The starting design is a nanobody of 121 residues, modelled against the UPF0173 metal-dependent hydrolase HXX16_04385 from Bacteroidota, or possibly one domain of it.

Target sequence: MVKVTWLGHSAFQIETKRYTFLIDPWIDGNPVSPYKNYTEIKKADFVFVTHDHADHGLDDAIRICKNTNAIFIGVFELAEFSGEKGCRFLGGNIGGEIKKDDVKIYFTQAIHSSSIAAPCGFIVNTPEVTFYHTGDTAFYSDMEYLPKLYEIDIMMVPICSNYMMGITEAAWATEKVKPKYVIPCHFNTIPTLNSNPEHFREKANLFSQVEILRYGEEKSFEF

Starting nanobody: QVQLQESGGGLVQAGGSLRLSCAASGRTSSISSMGWFRQAPGKEREFVAAIIFRYDLLNYADSVKGRFTISRDNAKNTVYLQMNSLKPEDTAVYYCAAYVSSSTGLGSTYWGQGTQVTVSS

Co-folded model of the target and the binder:
């Protein structure tokens, strides 16, 4: 039983029997967060940050790691930055795989901008689930090689356009990655982002099972 | 490359049932999924149901869950749509779709010519 909760925007909580994972945990200042602030996150083992834009929760991730003793995961310079702020951390880089206990973490390419370190996505492989959070990225054809490395169970993909993939490109990414389940994210969470996730479902339903979550909705998966 | 032939449409009273069939021919070995879409007059084409072959996963639109069942016969490259408890709102042309993956680019979706389903009240 794997539980996935959408915390709004690009923020996700994934719970396995052994671990609680957070990715891009933007809580404070997130208008659609189900939490009042970051202190409501009582447990985490791993906290991932794809890049250092404010809407991807770097500040909250650092605070959560310090409160819960979770390990901060990011591209090396971003992970090192978290260490300077007092976090336990483990850094890697794009195209590499790192390991901690029975968790493997592959840093994917993300075509986007960032200040401290290159932006990335994450494939996280555990005994119970392999999940892929693309981060903020344009579509790129090399996504077709990711399923050769890992059989991806759950993909979290932005659909907002403007700054990254829109619905059409996200459907292309889903087609290339071939996940069992795909969860659209990063839409309608800021006033300038206006995308209809049902249009994404219509385009991607022949490739994968599309799961459109509400803010704070938890969904359980069996693998 | 891939040809789809639908059958089984027709006129039925509300509450009734129909079974649609879609047989695929041509280069069928690369078909990764098959499904059904429908289009009512003056409306956009909408998704109804699909089978994702790689995972043997079944997808249904919310409007048909519990009433429609998609299935396939692997030996004949045929998918079926069993439509029960039909409503006048189900009246549409039903199109079979087959998605063919590509190793070198984006895949292609092939469409049948459609079969009319009319549900009278």
């Amino acid at each position: 039983m794997v539980k996935v909760t959408w915390l709004g925007h690009s923020a996700f909580q994934i719970e396995t029997k052994r671990y609680t994972f957070l990715i891009d945990p933007w809580i404070d200042g997130n208008p659609v967060s189900p939490y009042k602030n970051y202190t409501e996150i009582k447990k985490a083992d791993f906290v991932f940050v794809t890049h250092d834009h404010a809407d991807h929760g770097l500040d909250d991730a650092i605070r959560i790691c310090k409160n819960t003793n979770a390990i901060f995961i990011g591209v090396f310079e971003l992970a090192e930055f978290s260490g300077e702020k007092g976090c336990r951390f483990l850094g890697g880089n794009i195209g590499g795989e790192i390991k901690k206990d029975d968790v493997k973490i592959y840093f994917t390419q993300a075509i986007h901008s960032s200040s401290i370190a290159a932006p990335c996505g994450f494939i996280v492989n555990t005994p119970e689930v392999t999940f892929y959070h693309t981060g903020d990225t344009a579509f790129y054809s090399d996504m077709e090689y990711l399923p050769k490395l890992y059989e991806i169970d759950i993909m979290m993909v932005p659909i907002c356009s403007n700054y990254m993939m829109g619905i059409t490109e996200a459907a292309w990414a889903t087609e290339k990655v071939k996940p069992k389940y795909v969860i659209p994210c990063h839409f309608n969470t800021i006033p300038t982002l206006n995308s209809n996730p049902e249009h994404f479902r219509e385009k991607a339903n022949l490739f994968s099972q599309v799961e459109i979550l509400r803010y704070g909705e938890e969904k359980s998966f069996e693998f | 490359q891939v040809q789809l032939q639908e059958s089984g449409g027709g006129l039925v009273q509300a509450g009734g049932s129909l079974r649609l069939s879609c047989a695929a021919s041509g280069r069928t070995s690369s078909i990764s999924s098959m499904g059904w879409f429908r289009q009512a007059p003056g409306k956009e084409r909408e998704f109804v149901a699909a089978i994702i072959f790689r995972y043997d996963l079944l997808n249904y639109a919310d409007s048909v869950k519990g009433r429609f069942t998609i299935s396939r016969d692997n030996a004949k490259n045929t998918v079926y749509l069993q439509m029960n408890s039909l409503k006048p709102e189900d009246t549409a042309v039903y199109y079979c779709a087959a998605y063919v993956s590509s190793s070198t680019g984006l895949g292609s979706t092939y469409w049948g010519q459609g079969t009319q389903v009319t549900v009278s009240s």

Numbering is sequential along each chain, so residues numbered above 121 always belong to the target. All structures are computed, and each change in binding is a prediction, not a measurement.

The nanobody sits over two target helices and their adjoining loops. Its Phe37, Ile52 and Tyr99 gather around the target's helical Leu206. CDR2 lies along the loop bearing Lys178 and Lys180, while CDR3 reaches the helix bearing Trp172, Glu175 and Lys176. Each trial is compared with the parent, the best design up to that point.

The first trial is p.Tyr55Ser + p.Leu106Val. Tyr55, in CDR2, hydrogen-bonds to the backbone of target Lys178 and rests against Lys180; Leu106, in CDR3, touches Trp172 and Glu175. Introduced into this binder, the pair is a large setback for predicted binding. The variant has no reliable placement on the target. Both side chains shrink, probably giving up contact in two places, and the parent is kept.

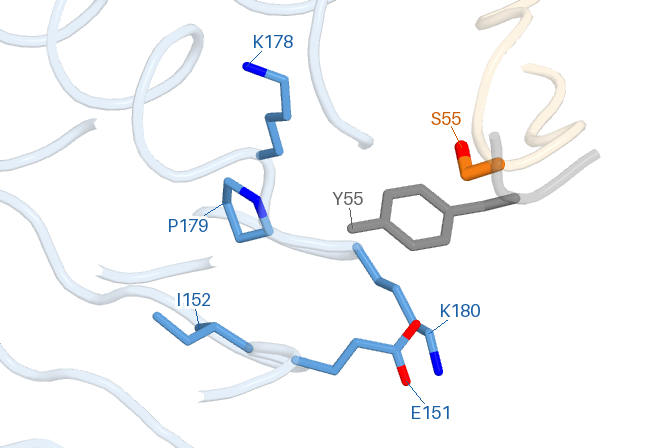
Position 55 in p.Tyr55Ser near target Glu151, Lys178 and Lys180, with the old side chain gray, the new one orange and target residues blue. These views use one predicted model apiece and draw its polar contacts as dashes; the text follows the consensus of the predictions, so the two can differ.

The next trial, p.Tyr55Arg, replaces the same tyrosine beside Lys178 and Lys180 on its own. Predicted binding after this mutation is weaker, and the parent stays. The docking is again uncertain. Arginine lacks the phenolic ring and brings positive charge toward two target lysines, either of which could account for the loss.

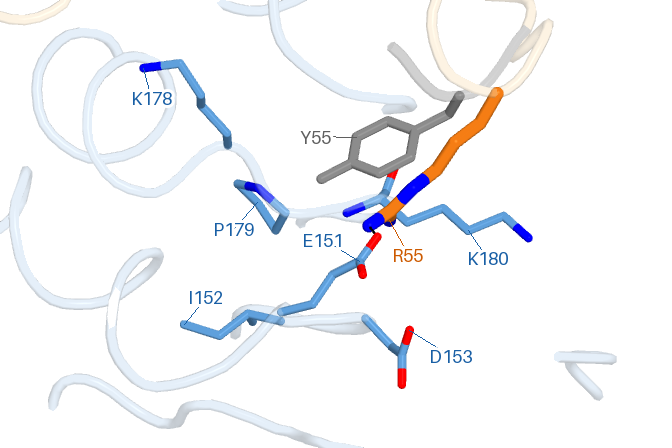
The p.Tyr55Arg site with target Glu151, Lys178 and Lys180.

In p.Gly105Pro, the CDR3 residue replaced is a glycine whose backbone hydrogen-bonds to target Lys176. On the matter of this mutation, predicted binding is essentially unaffected. Proline keeps the bond, suggesting that the loop tolerates a rigid residue here. Small contact gains and losses elsewhere seem to cancel, and the mutation is not carried forward.

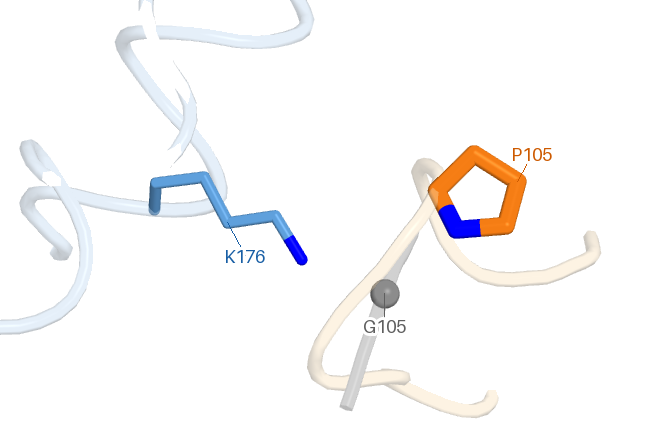
The p.Gly105Pro site beside target Lys176.

The trial p.Gly35Phe + p.Tyr99Glu alters a CDR1 glycine that grazes target Leu206 and a CDR3 tyrosine that hydrogen-bonds to Glu175 while covering Leu206 and Phe207. The computed binding call is a loss, so both are dropped. No dependable complex emerges. Glutamate would remove a ring from a hydrophobic patch and face the like-charged Glu175, while phenylalanine may not fit the glycine's space.

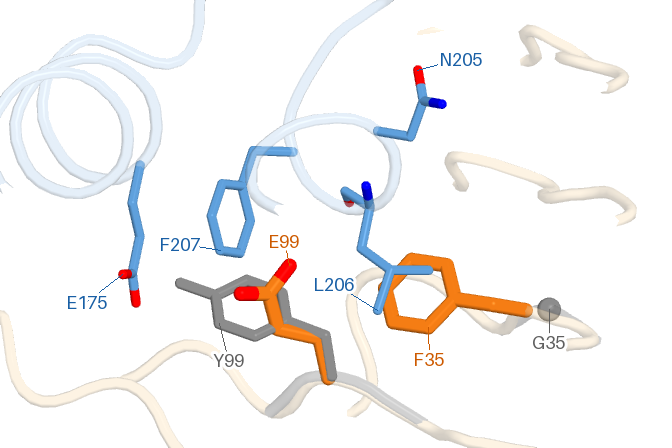
The p.Gly35Phe + p.Tyr99Glu variant laid onto the parent's pose, with target Glu175, Leu206 and Phe207.

Next comes p.Tyr55Arg + p.Asn59Asp + p.Gly107Ala. Besides Tyr55, this changes Asn59 in CDR2, which bonds to the backbone of target Asn205 and touches Gln209, and Gly107 in CDR3, whose backbone bonds to Glu175. Together they are a large predicted setback and are discarded. The model cannot settle on a pose. Arg55 is already unfavorable alone, and aspartate may add to the cost because it cannot donate a hydrogen bond as asparagine does.

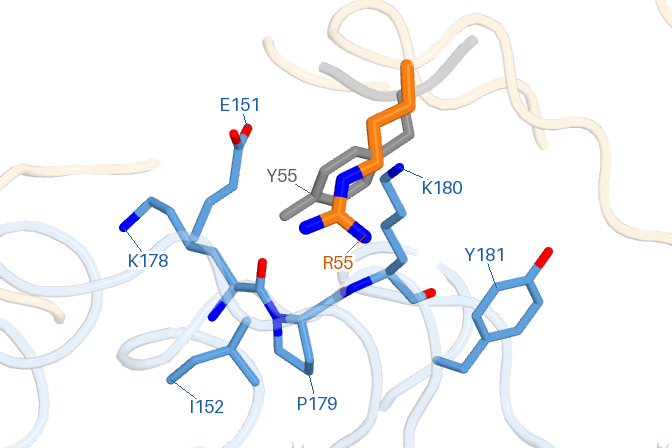
The p.Tyr55Arg site laid onto the parent's pose, near target Lys178, Lys180 and Tyr181.

In p.Tyr55Phe + p.Leu57Glu, both original CDR2 residues lean on target Lys180, and the tyrosine also bonds to the Lys178 backbone. Binding after these mutations is expected to be much weaker, and the parent stands. The variant's position is unresolved. Phenylalanine keeps the ring but lacks the hydroxyl, and glutamate replaces a nonpolar contact with a charge. Either may be responsible; offering an acid to a lysine evidently does not rescue the pair.

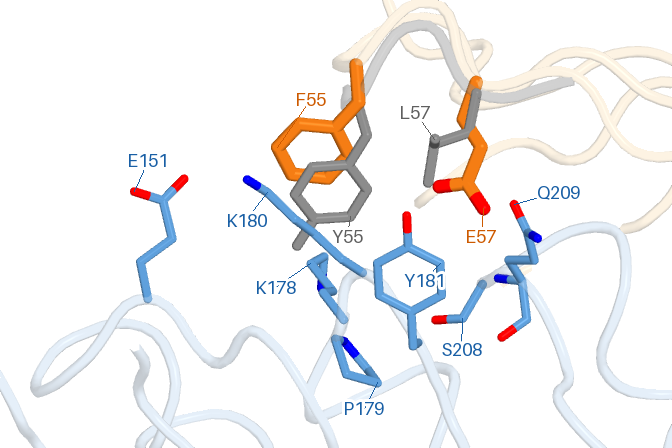
The p.Tyr55Phe + p.Leu57Glu variant laid onto the parent's pose, near target Lys178, Lys180 and Gln209.

The trial p.Tyr55Val + p.Asn59Lys + p.Ser102Glu changes the two CDR2 residues bonded to the target backbone at Lys178 and Asn205, plus a CDR3 serine with no steady contact. Predicted binding suffers badly, and none is retained. With no trustworthy pose, the cause can only be inferred: valine is probably too short to replace tyrosine, and lysine is a poor mimic of asparagine's compact amide.

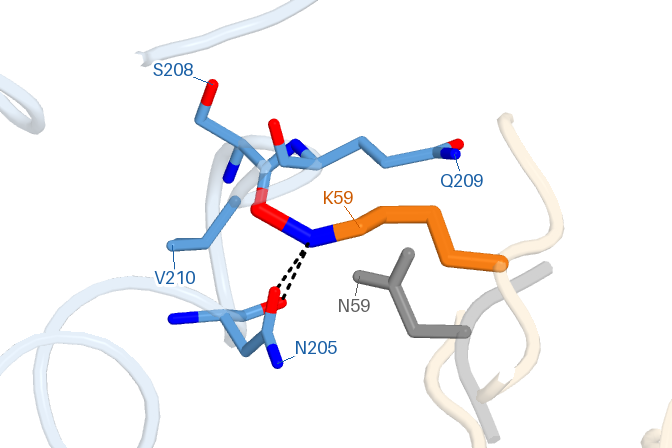
The p.Asn59Lys site with target Asn205, Ser208, Gln209 and Val210.

The single mutation p.Leu106Phe changes the CDR3 leucine lying against target Trp172 and Glu175. The predicted binding call is a gain. Phe106 keeps both contacts and also reaches Phe139 and Lys176. The broad ring probably fills this site better, meeting two aromatic residues and the aliphatic stems of two charged ones. This variant becomes the parent.

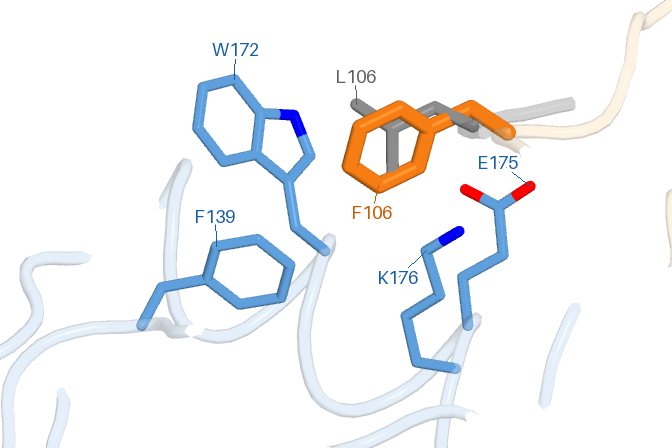
The p.Leu106Phe site among target Phe139, Trp172, Glu175 and Lys176.

In p.Ala50Pro + p.Tyr55Leu, the CDR2 alanine lightly brushes target Asn205 and Leu206. The tyrosine, in this parent, touches Glu151, Pro179 and Lys180 and bonds to the Lys178 backbone. Introduced together, the mutations are a large setback for modelled binding and are set aside. No convincing complex forms in the model. Leucine cannot supply the tyrosine's hydrogen bond, and proline may distort the start of CDR2.

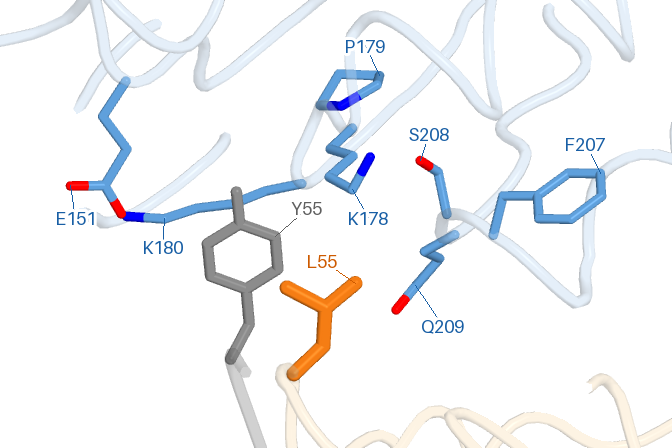
The p.Tyr55Leu site near target Glu151, Lys178, Pro179 and Lys180.

The trial p.Ser33Asn replaces a CDR1 serine hydrogen-bonded to the backbone of target Leu206. Binding after this mutation is predicted to be weaker, so serine stays. Asn33 keeps the bond and presses on Leu206, but the binder's Phe37 loses Leu206 and its Phe106 loses Glu175. Although other contacts appear, the larger side chain may nudge the binder out of its best fit.

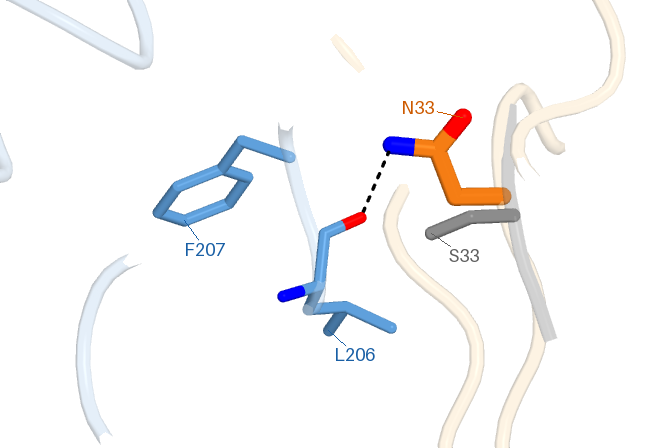
The p.Ser33Asn site beside target Leu206 and Phe207.

In p.Met34Thr + p.Leu57Tyr, the CDR1 methionine only skims target Leu206, while the CDR2 leucine now contacts Lys180 and Tyr181. With this pair, computed binding suffers, and the parent is unchanged. Thr34 remains marginal, and Tyr57 trades Tyr181 for Gln209. The binder also loses the hydrogen bonds from Phe47 to Glu202 and from Tyr55 to Lys178. The interface seems to shift, though either mutation could be the cause.

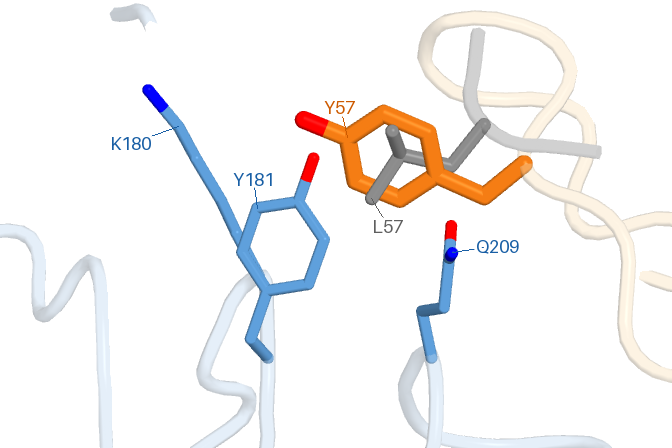
The p.Leu57Tyr site with target Lys180, Tyr181 and Gln209.

The trial p.Arg54Lys + p.Leu58Thr + p.Ser101Ala involves peripheral residues. In CDR2, Arg54 grazes target Glu151 and Lys178, and Leu58 grazes Gln209; Ser101, in CDR3, has no steady partner. The predicted call against the target is a gain, and all three enter the parent. Lys54 forms a salt bridge with Glu151, the Thr58 backbone bonds to Gln209, and Ala101 just reaches Lys178. Tyr55 switches its hydrogen bond to Glu151, while Gly105 loses its bond to Lys176. Better polar pairing along CDR2 is a plausible reason, but no single mutation can be credited.

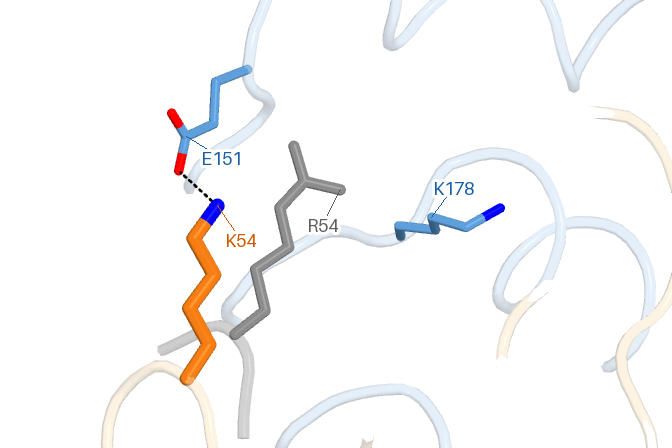
The p.Arg54Lys site with target Glu151 and Lys178.

Next is p.Leu57Pro + p.Tyr99Arg. Leu57 lies against target Lys180, Tyr181 and Gln209, and Tyr99 still bridges Glu175, Leu206 and Phe207. In this binder, the combination is a large predicted setback and is not kept. Its docking is too uncertain to read. Arginine could in principle pair with Glu175 but, like glutamate earlier, may cover the hydrophobic patch poorly. Proline may also bend CDR2.

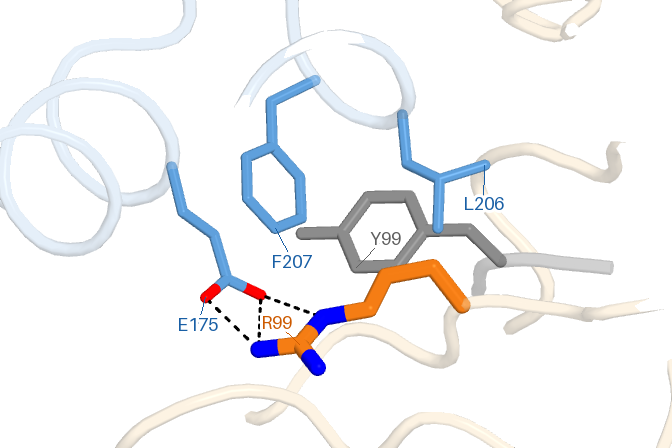
The p.Tyr99Arg site with target Glu175, Leu206 and Phe207.

In p.Asp56Asn + p.Thr109Ile, the CDR2 aspartate has no steady contact and the CDR3 threonine only just meets target Leu206. Predicted binding after these mutations is stronger, and both are carried forward. Asn56 still has no partner, but Ile109 settles against Leu206 and the binder's Ile52 engages Phe207, although Ser102 gives up a backbone bond to Lys178. Fuller hydrophobic burial is the likely explanation, though removing the aspartate's charge could contribute.

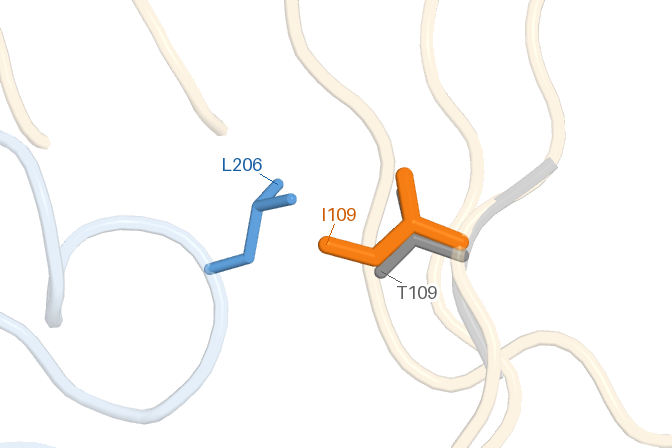
The p.Thr109Ile site beside target Leu206.

The trial p.Ser103Pro + p.Phe106Leu + p.Gly107Asn lies wholly within CDR3. Ser103 brushes target Glu144, Phe106 occupies the site by Phe139 and Trp172, and the Gly107 backbone bonds to Glu175. On these changes, predicted binding suffers greatly, and the parent is retained. Asn107 bonds to Glu175, but Pro103 and Leu106 make no steady contact. Since leucine does reach the target in the starting design, its new neighbors probably reshape the loop.

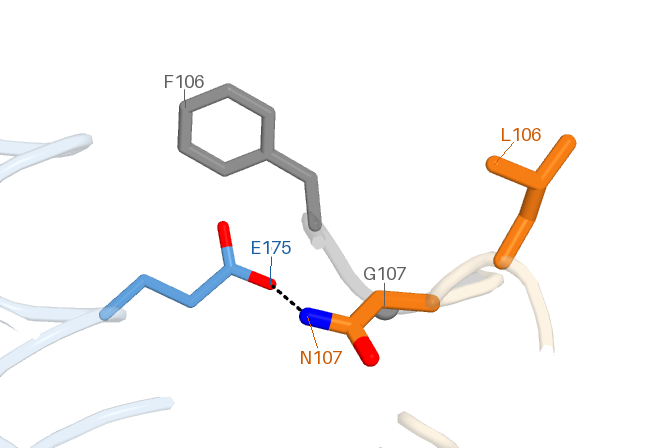
The p.Phe106Leu and p.Gly107Asn sites near target Glu175, with the parent laid onto the variant's pose.

In p.Thr58Tyr + p.Ile109Asn, the threonine bonds through its backbone to target Gln209 and the isoleucine rests on Leu206. The computed binding call is a large loss, and neither is adopted. Both new residues merely graze those partners, and the binder's Phe47 and Ala50 lose contact with Arg201 and Asn205, respectively. A polar amide probably suits Leu206 poorly, and the bulky tyrosine may displace the backbone at 58.

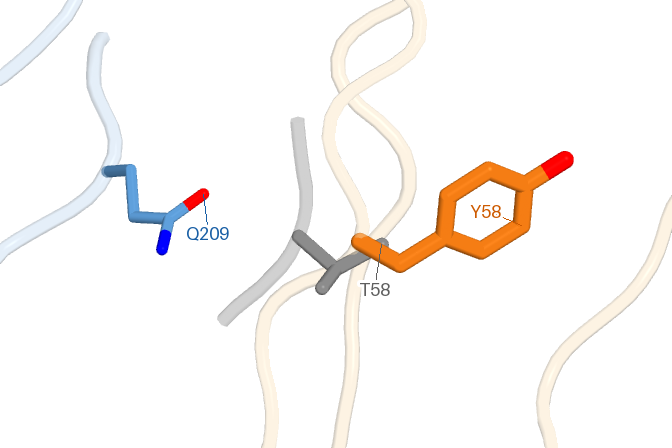
The p.Thr58Tyr site beside target Gln209.

The trial p.Ser32Asn + p.Ser108Ile replaces serines in CDR1 and CDR3, neither in steady contact with the target. Introduced into this binder, the pair is a predicted improvement and is kept. The new residues have no steady partners either, so their own contacts do not explain the result. The effect may be indirect: Tyr55 lies closer against Glu151, Tyr99 gains Lys178, and Gly105 recovers its bond to Lys176.

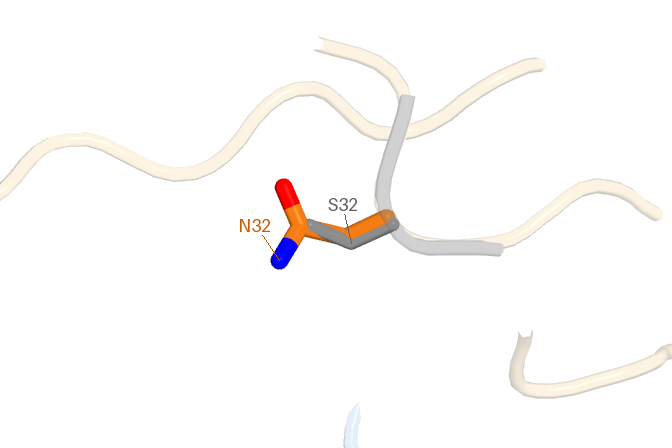
The p.Ser32Asn site, with no target residue near enough to be drawn.

This last variant is the best overall, with a confidently modelled interface and predicted binding far better than at the start. It carries p.Ser32Asn + p.Arg54Lys + p.Asp56Asn + p.Leu58Thr + p.Ser101Ala + p.Leu106Phe + p.Ser108Ile + p.Thr109Ile.

Final nanobody: QVQLQESGGGLVQAGGSLRLSCAASGRTSSINSMGWFRQAPGKEREFVAAIIFKYNLTNYADSVKGRFTISRDNAKNTVYLQMNSLKPEDTAVYYCAAYVASSTGFGIIYWGQGTQVTVSS

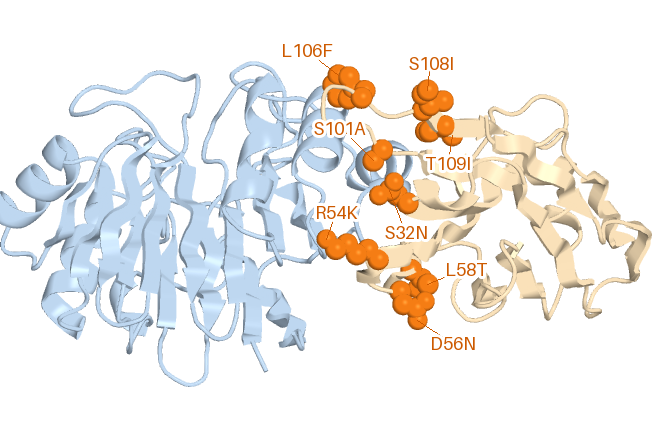
The final complex, with the target pale blue, the binder pale orange and side chains that differ from the start as orange spheres.

The predictions favor hydrophobic cover for the target's Leu206 and Phe207, supplied by the binder's Phe37, Ile52, Tyr99 and Ile109, with a small serine at 33 bonding to the Leu206 backbone. They also favor an aromatic ring at binder position 106 against Phe139 and Trp172, the one gain traced to a single mutation.

Around this core, they favor Tyr55 between the target's Glu151 and Lys180, Leu57 against Lys180 and Tyr181, and hydrogen bonds from Thr58, Asn59 and the CDR3 backbone at 105 and 107. Tyr55 and Tyr99 each combine a ring with a hydrogen bond, and every variant replacing either fares worse, though mostly alongside other mutations. The Lys54 salt bridge is absent from the final model and appears less central. On these predictions, the things to avoid are charged replacements at binder positions 55, 57, 59 and 99, extra bulk at 33, a polar residue at 109, and CDR3 changes that pull position 106 off the target.